Nanobody changes against a DRTGG domain protein

The target is a DRTGG domain protein from Bacteria candidate phyla.

Target sequence: MNKFTVETVKNLIPCKECYVVEPERCVSSICASDLMSEVLIIAQKDGIIVTNLLNIQTIRTAEMVEASAIVFVRGKKPTKEMVELAKKSGISIYVTDKGMFETCGMLYEKGLSMLI

Starting nanobody, numbered sequentially along its chain: QVQLQESGGGLVQAGGSLRLSCAASGRTLDNFILGWFRQAPGTEREFVAAIVWSVGKTYYADSVKGRFTISIDKAKNTVYLQMNSLKPEDTAVYYCAAWGDGDNGEIIEYWGQGTQVTVSS

In silico complex, binder last:
Amino acid sequence: MNKFTVETVKNLIPCKECYVVEPERCVSSICASDLMSEVLIIAQKDGIIVTNLLNIQTIRTAEMVEASAIVFVRGKKPTKEMVELAKKSGISIYVTDKGMFETCGMLYEKGLSMLI
Amino acid sequence: QVQLQESGGGLVQAGGSLRLSCAASGRTLDNFILGWFRQAPGTEREFVAAIVWSVGKTYYADSVKGRFTISIDKAKNTVYLQMNSLKPEDTAVYYCAAWGDGDNGEIIEYWGQGTQVTVSS
Repeated sequence: MNKFTVETVKNLIPCKECYVVEPERCVSSICASDLMSEVLIIAQKDGIIVTNLLNIQTIRTAEMVEASAIVFVRGKKPTKEMVELAKKSGISIYVTDKGMFETCGMLYEKGLSMLI
Repeated sequence: QVQLQESGGGLVQAGGSLRLSCAASGRTLDNFILGWFRQAPGTEREFVAAIVWSVGKTYYADSVKGRFTISIDKAKNTVYLQMNSLKPEDTAVYYCAAWGDGDNGEIIEYWGQGTQVTVSS
């Protein structure tokens, strides 16, 4: 079984690292959603959240579910306040220019290929 | 469009208990997360506890786990924070908050005006 880590994200999708902490931290799941109420119900500890929602509450939601990282899609850069909250919470932030569908497709396809 | 009214704050000795209430009015809360944040003078507002209105799933900051309990009464549109084993470092203004998903994928949030909790040693 291949092991996903926070560092793995930059090997799977074209992205920028806005803030990276604990690159060897395990990643157990991926939750892609633009609904924070859905993230709170579905996301698992040590998961990655993939979202369009560039908002301080997105970082707070990630903290609540104990996510390892957030990937913001469509190239929007988090604010200084968002990055500072992520630092306090131990959450890594990536940004990709790709949209939600393409980002999820790359993560799904390359994750399966790492198992083979 | 949602109004949040906190109550239950006050002065209490260390080791004591308080129960905060937050009554919500204005619209249904079915897609909202309700919670409590706190802010001491000279610090940033910090997360305390949250509950997903629809399913009742709860979340707590590490600093309050085991001492604080969040709950809801849907019939009264009210969220509660039971605070036990209070410490002087729990002294802060406590804010009720509600946030949820908007019609266009934005986040909608509402805040109460806050209630003071003071824990004396």

All structures and outcomes here are unverified predictions from a structural model, not measurements.

1. The binder's Asp101, in CDR3, packs against target Leu35 and hydrogen-bonds to the Ser37 side chain and the backbone of Met36 and Ser37. Is predicted binding lower or higher after D101V? Result: Lower. The model cannot place this design with confidence. Valine has no polar side-chain atoms, so the lost hydrogen bonds are the likely cause.

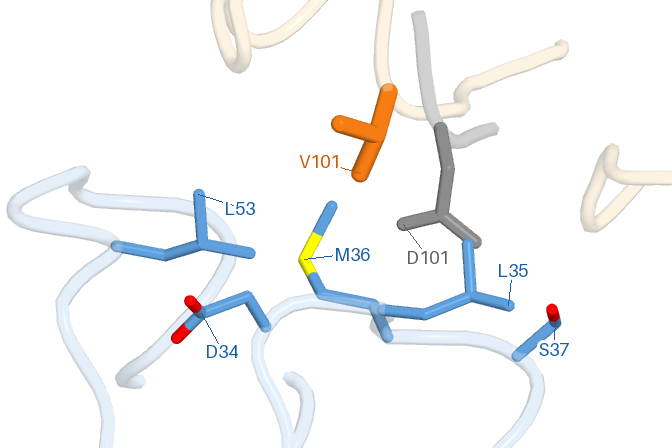
D101V near target Leu35, Met36 and Ser37, with the old side chain gray, the new one orange and target residues blue. Dashes in these pictures mark polar contacts in a single prediction; a bond that most other predictions lack is treated as absent in the text.

2. Ser54, in the binder's CDR2, only brushes target Ile41. Is the S54D design expected to bind more tightly than the parent sequence? Result: No, much less tightly. No reliable pose emerges. A charge beside a nonpolar residue may be costly, but so light a contact does not explain so large a loss.

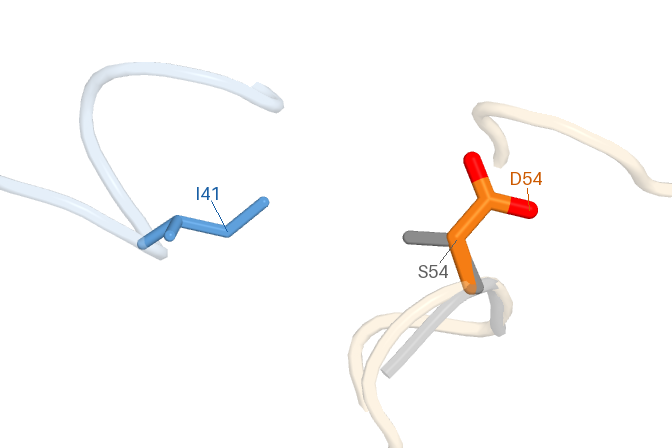
S54D overlaid on the parent's pose, beside target Ile41.

3. The binder's Ile107, in CDR3, rests against target Met36, Leu53, Asn55 and Gln57. Does I107E raise, lower or preserve predicted binding? Result: It lowers it, leaving the pose uncertain. Glutamate would probably have to shed water to sit against methionine and leucine, with no positive partner among these residues to repay the cost.

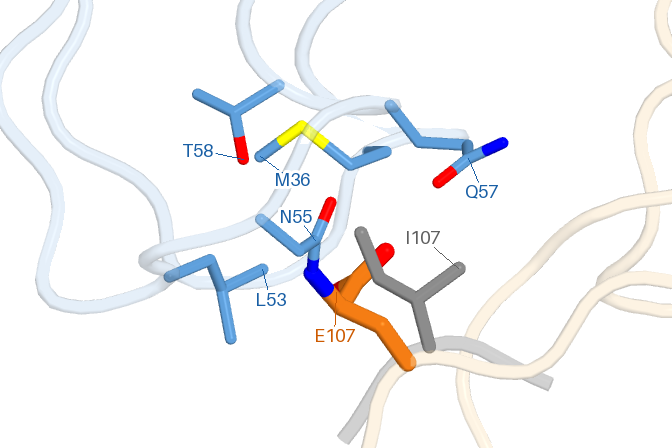
I107E among target Met36, Leu53, Asn55 and Gln57.

4. Tyr59, in the binder's CDR2, lies against target Leu40, Met64 and Val65 and hydrogen-bonds to the Leu40 backbone. Glu109, in CDR3, hydrogen-bonds to target Gln57. Would Y59A+E109P hurt the binder's modelled grip? Result: Yes, severely. The complex has no dependable arrangement. Alanine removes a broad ring, while proline removes a hydrogen-bonding side chain and constrains the backbone, so either or both could be responsible.

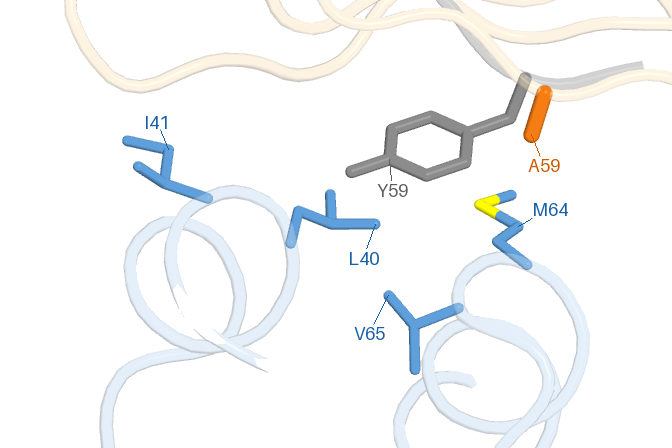
Y59A near target Leu40, Met64 and Val65.

5. The binder's Trp99, in CDR3, packs against target Gln57 and Met64. Is W99S a favourable change for predicted binding? Result: No, unfavourable. The model is unsure where the binder sits. Small, polar serine probably leaves a gap where the tryptophan buried nonpolar surface.

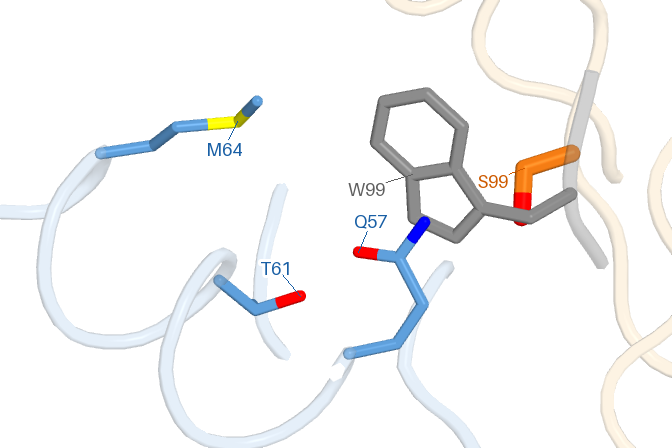
W99S near target Gln57 and Met64.

6. Val52, in the binder's CDR2, touches target Leu40. What does V52M do to predicted affinity? Result: It raises it, and this design becomes the parent sequence. Met52 reaches target Ser37 and Ile41 as well as Leu40, suggesting that a longer, flexible nonpolar chain covers this helix better. Elsewhere, binder Lys65 gains a salt bridge to target Glu66, although binder Asp62 also comes close to that like charge. Binder Val55 loses contact with target Ile41, and binder Tyr59 with target Val65.

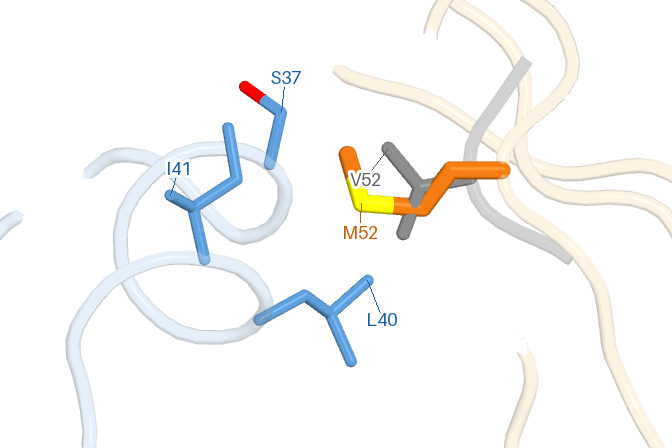
V52M beside target Ser37, Leu40 and Ile41.

7. In the new parent sequence, Lys57 of CDR2 hydrogen-bonds to the backbone of target Leu40 and Ile41. Is predicted binding lower or higher after K57S? Result: Lower. Ser57 makes no lasting contact with the target. It is probably too short to reach the backbone carbonyls that suit lysine's positively charged tip.

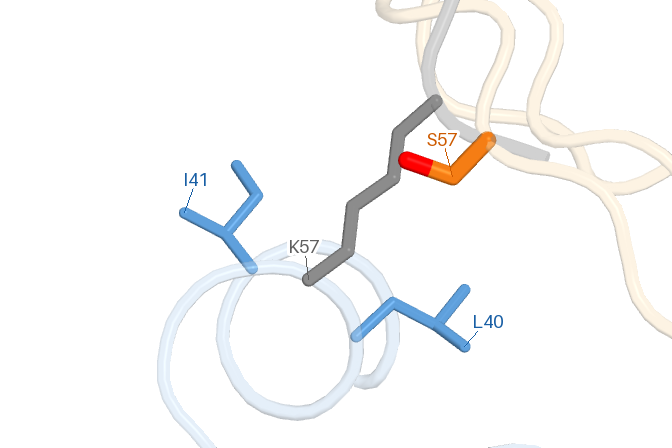
K57S near target Leu40 and Ile41.

8. The binder's Met52 covers target Ser37, Leu40 and Ile41, while its Tyr59 packs against Leu40 and Met64 and bonds to the Leu40 backbone. Is the M52E+Y59L design expected to bind more tightly than the parent sequence? Result: No, far less tightly. No convincing pose is found. A charge on a largely nonpolar patch and the loss of a flat ring are both plausible causes, and this design cannot separate them.

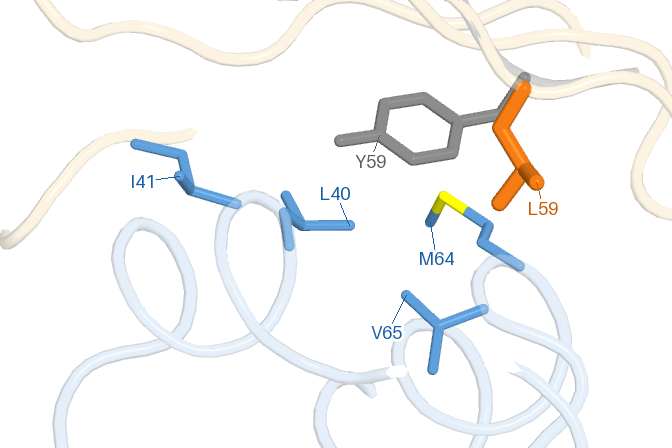
Y59L overlaid on the parent's pose, near target Leu40, Met64 and Val65.

9. Ile33, in the binder's CDR1, touches target Leu40, and binder Asp101 holds its hydrogen bonds to target Met36 and Ser37. Does I33M+D101Y raise, lower or preserve predicted binding? Result: It lowers it sharply, and the binder's position becomes uncertain. Tyrosine is unlikely to reproduce the bonds of a compact carboxylate, which fits design 1, but the part played by Met33 is unknown.

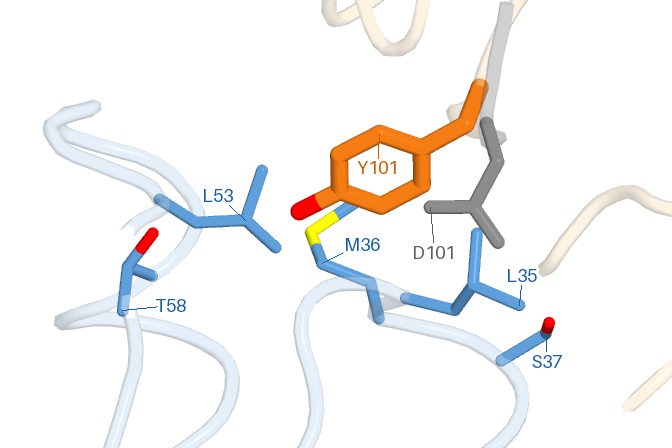
D101Y overlaid on the parent's pose, near target Leu35, Met36 and Ser37.

10. The binder's Trp99 now contacts target Met36 as well as Gln57 and Met64. Would W99L hurt the modelled grip? Result: No, it would improve it, and this design becomes the parent sequence, carrying V52M+W99L. Leu99 keeps Met36 and Gln57 but gives up Met64. Binder Glu109 now packs against target Gln57, while binder Met52 loses target Ser37 and Leu40. The contacts alone do not explain the gain. Leucine may fit more easily than tryptophan while keeping the nonpolar bulk that serine lacks.

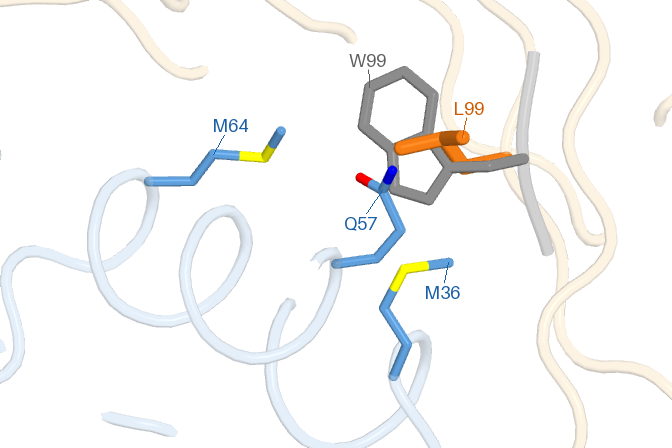
W99L near target Met36, Gln57 and Met64.

11. Ala50, in the binder's CDR2, sits against target Met64. Is A50V a favourable change for predicted binding? Result: No, strongly unfavourable. The binder adopts a different pose, in which Val50 touches target Ile41 instead. The original arrangement probably has too little room for a side chain that branches so close to the backbone.

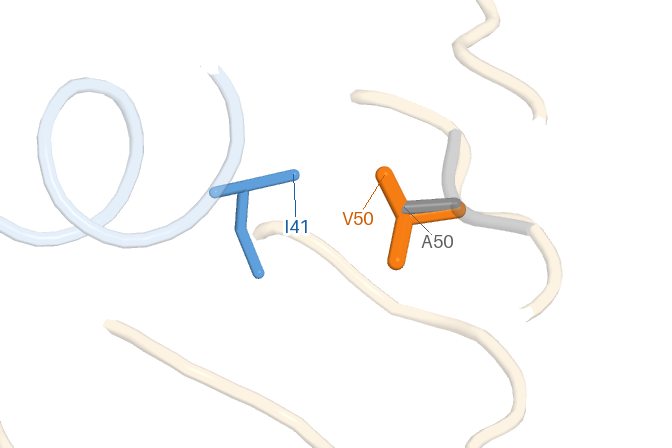
A50V beside target Ile41, with the parent binder overlaid on the variant's pose.

12. The binder's Leu99 lies against target Met36 and Gln57. What does L99A do to predicted affinity? Result: It lowers it greatly. The model settles on no trustworthy pose. Alanine is nonpolar yet fails as serine does, which suggests that this position needs enough size to fill the space.

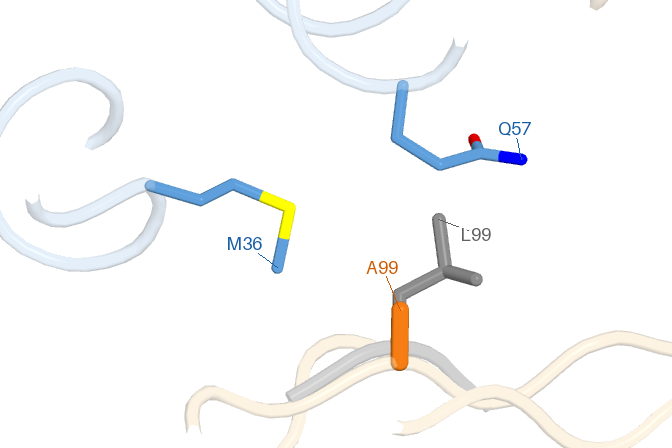
L99A overlaid on the parent's pose, near target Met36 and Gln57.

13. The binder's Tyr59 still packs against target Leu40 and Met64 and bonds to the Leu40 backbone. Its Gly100, in CDR3, just grazes target Met36. Is predicted binding lower or higher after Y59F+G100R? Result: Higher, and both changes join V52M+W99L in the parent sequence. Phe59 keeps the packing without the hydrogen bond, so the hydroxyl appears dispensable. Arg100 also only grazes Met36. Binder Met52 regains target Ser37 and Leu40, while binder Leu99 loses target Gln57. Better seating of CDR2 may help, but neither change can be credited alone.

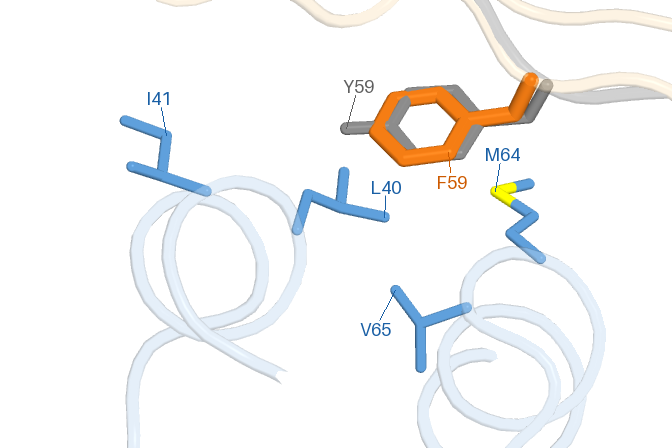
Y59F near target Leu40, Met64 and Val65.

14. The binder's Ala50 still rests on target Met64. Is the A50L design expected to bind more tightly than the parent sequence? Result: No, less tightly. Leu50 keeps the Met64 contact and binder Ile33 gains target Met36, but a backbone hydrogen bond between binder Arg45 and target Arg60 disappears. Extra bulk again seems to crowd the site, although leucine, which branches farther out, may be easier to accommodate than valine.

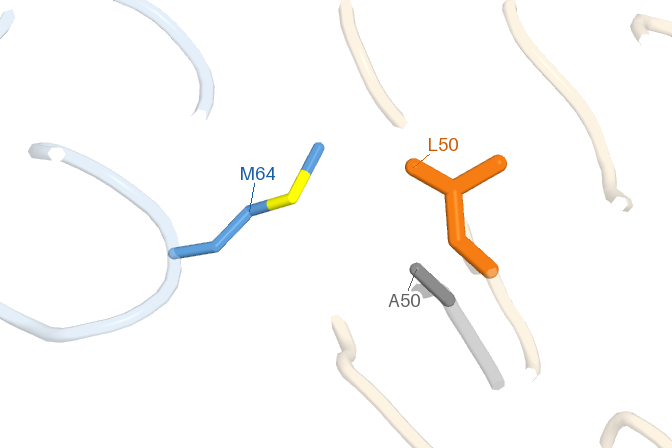
A50L beside target Met64.

15. The binder's Phe59 packs against target Leu40 and Met64. Its Asp101 touches target Leu35 and Met36 and hydrogen-bonds to Met36 and Ser37. Does F59W+D101R raise, lower or preserve predicted binding? Result: It lowers it steeply, with no reliable placement of the binder. Arginine puts a long, positive hydrogen-bond donor where a short acceptor sat, which could suffice to explain the loss. Tryptophan at 59 cannot be judged from this pair.

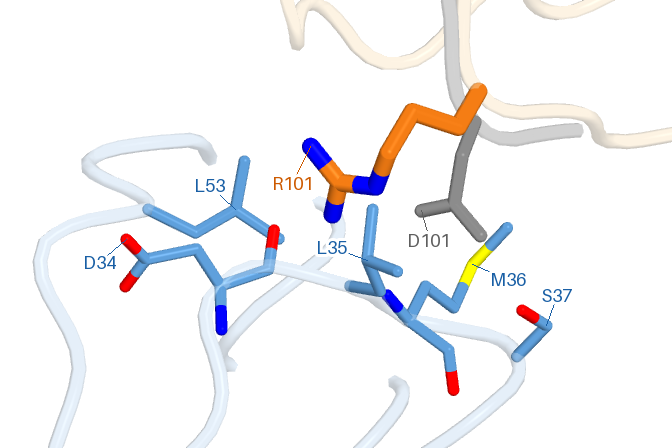
D101R overlaid on the parent's pose, near target Leu35, Met36 and Ser37.

16. The ring of binder Phe59 spans target Leu40 and Met64. Would F59G hurt the modelled grip? Result: Yes, badly. The pose is no longer well defined. This change stands alone, so it shows that position 59 matters in the model. Glycine probably leaves the nonpolar patch uncovered and may also loosen the binder's backbone.

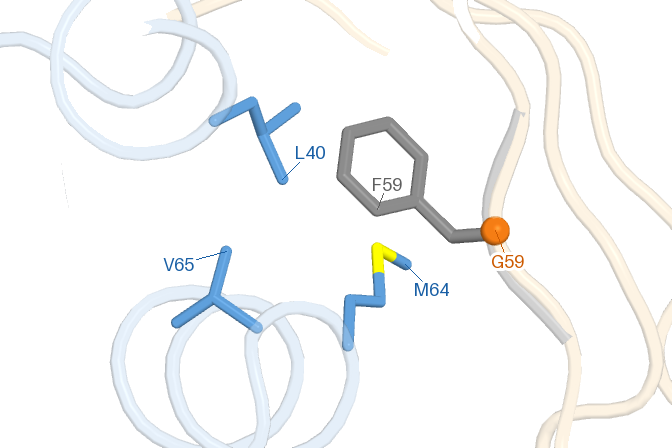
F59G overlaid on the parent's pose, near target Leu40, Met64 and Val65.

17. The binder's Ile33 contacts target Leu40, and its Asp101 bonds to target Met36 and Ser37. Is I33V+D101R favourable for predicted binding? Result: No, highly unfavourable. The model again cannot position the binder with confidence. Arg101 is shared with design 15 and is the likelier cause, though the shorter Val33 could also cost some packing.

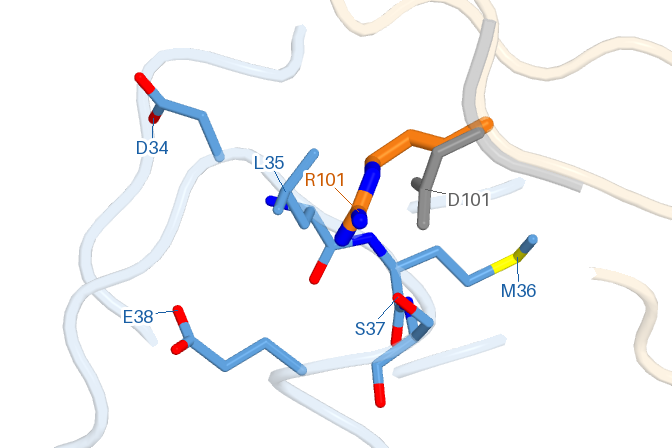
D101R overlaid on the parent's pose, near target Leu35, Met36, Ser37 and Glu38.

18. In the current parent sequence, the binder's Leu99 packs against target Met36 alone. What does L99I do to predicted affinity? Result: It leaves it essentially unchanged, and Leu99 is kept. Ile99 touches both Met36 and Gln57, while the backbone bond from binder Arg45 to target Arg60 is lost. Medium size and nonpolar character seem to matter more here than where the chain branches.

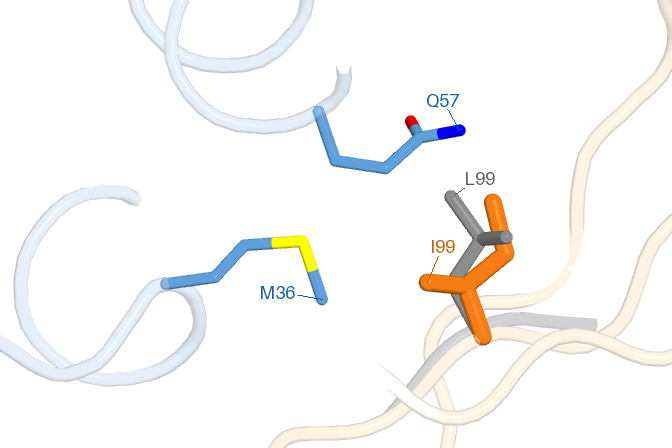
L99I near target Met36 and Gln57.

19. The binder's Asp101 sits against target Leu35 and Met36, bonding to the backbone of Met36 and Ser37 and to the Ser37 side chain. Is predicted binding lower or higher after D101W? Result: Much lower. No credible pose remains. Like valine, tryptophan cannot stand in for the carboxylate's hydrogen bonds, and its bulk probably adds crowding.

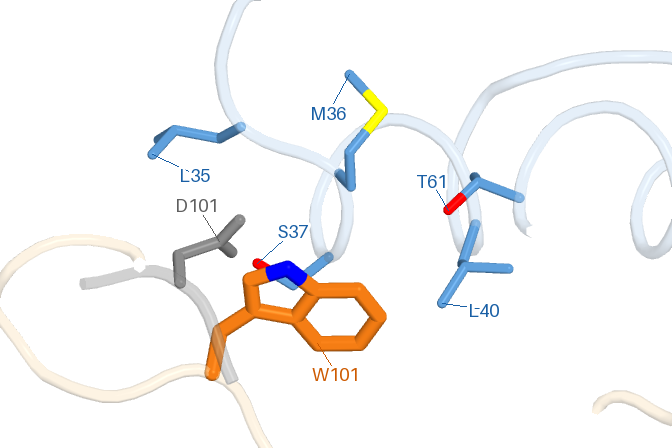
D101W near target Leu35, Met36, Ser37 and Leu40.

The best design overall is design 13, which carries V52M+Y59F+W99L+G100R. It is predicted to bind far better than the starting nanobody, and its interface is modelled with confidence.

Final sequence: QVQLQESGGGLVQAGGSLRLSCAASGRTLDNFILGWFRQAPGTEREFVAAIMWSVGKTFYADSVKGRFTISIDKAKNTVYLQMNSLKPEDTAVYYCAALRDGDNGEIIEYWGQGTQVTVSS

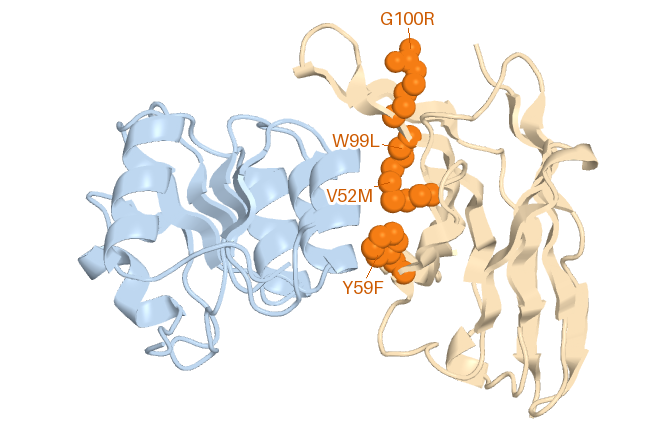
The whole final complex, with the target pale blue, the binder pale orange and the side chains that differ from the start as orange spheres.

The predictions favour a binder that covers the target's nonpolar Leu40, Ile41 and Met64 with well-fitted side chains. That means flexible methionine at binder position 52, a phenylalanine or tyrosine ring at 59, and small alanine at 50. Against target Met36, they favour leucine or isoleucine at 99 and nonpolar isoleucine at 107.

Among polar contacts, the predictions favour keeping binder Asp101 for target Met36 and Ser37, and binder Lys57 for the backbone of target Leu40 and Ile41. Every design that replaces Asp101 fares worse. The final model also pairs binder Glu44 with target Lys88, binder Lys65 with target Glu66 and binder Glu109 with target Gln57, and rests the binder's framework Phe37 and Phe47 on target Arg60, Glu63 and Met64. None of these contacts is tested alone.

The changes to avoid, on these predictions, are extra bulk at binder position 50, an acidic side chain at 54 or 107, a short one at 57 or 99, and stripping the side chain from 59.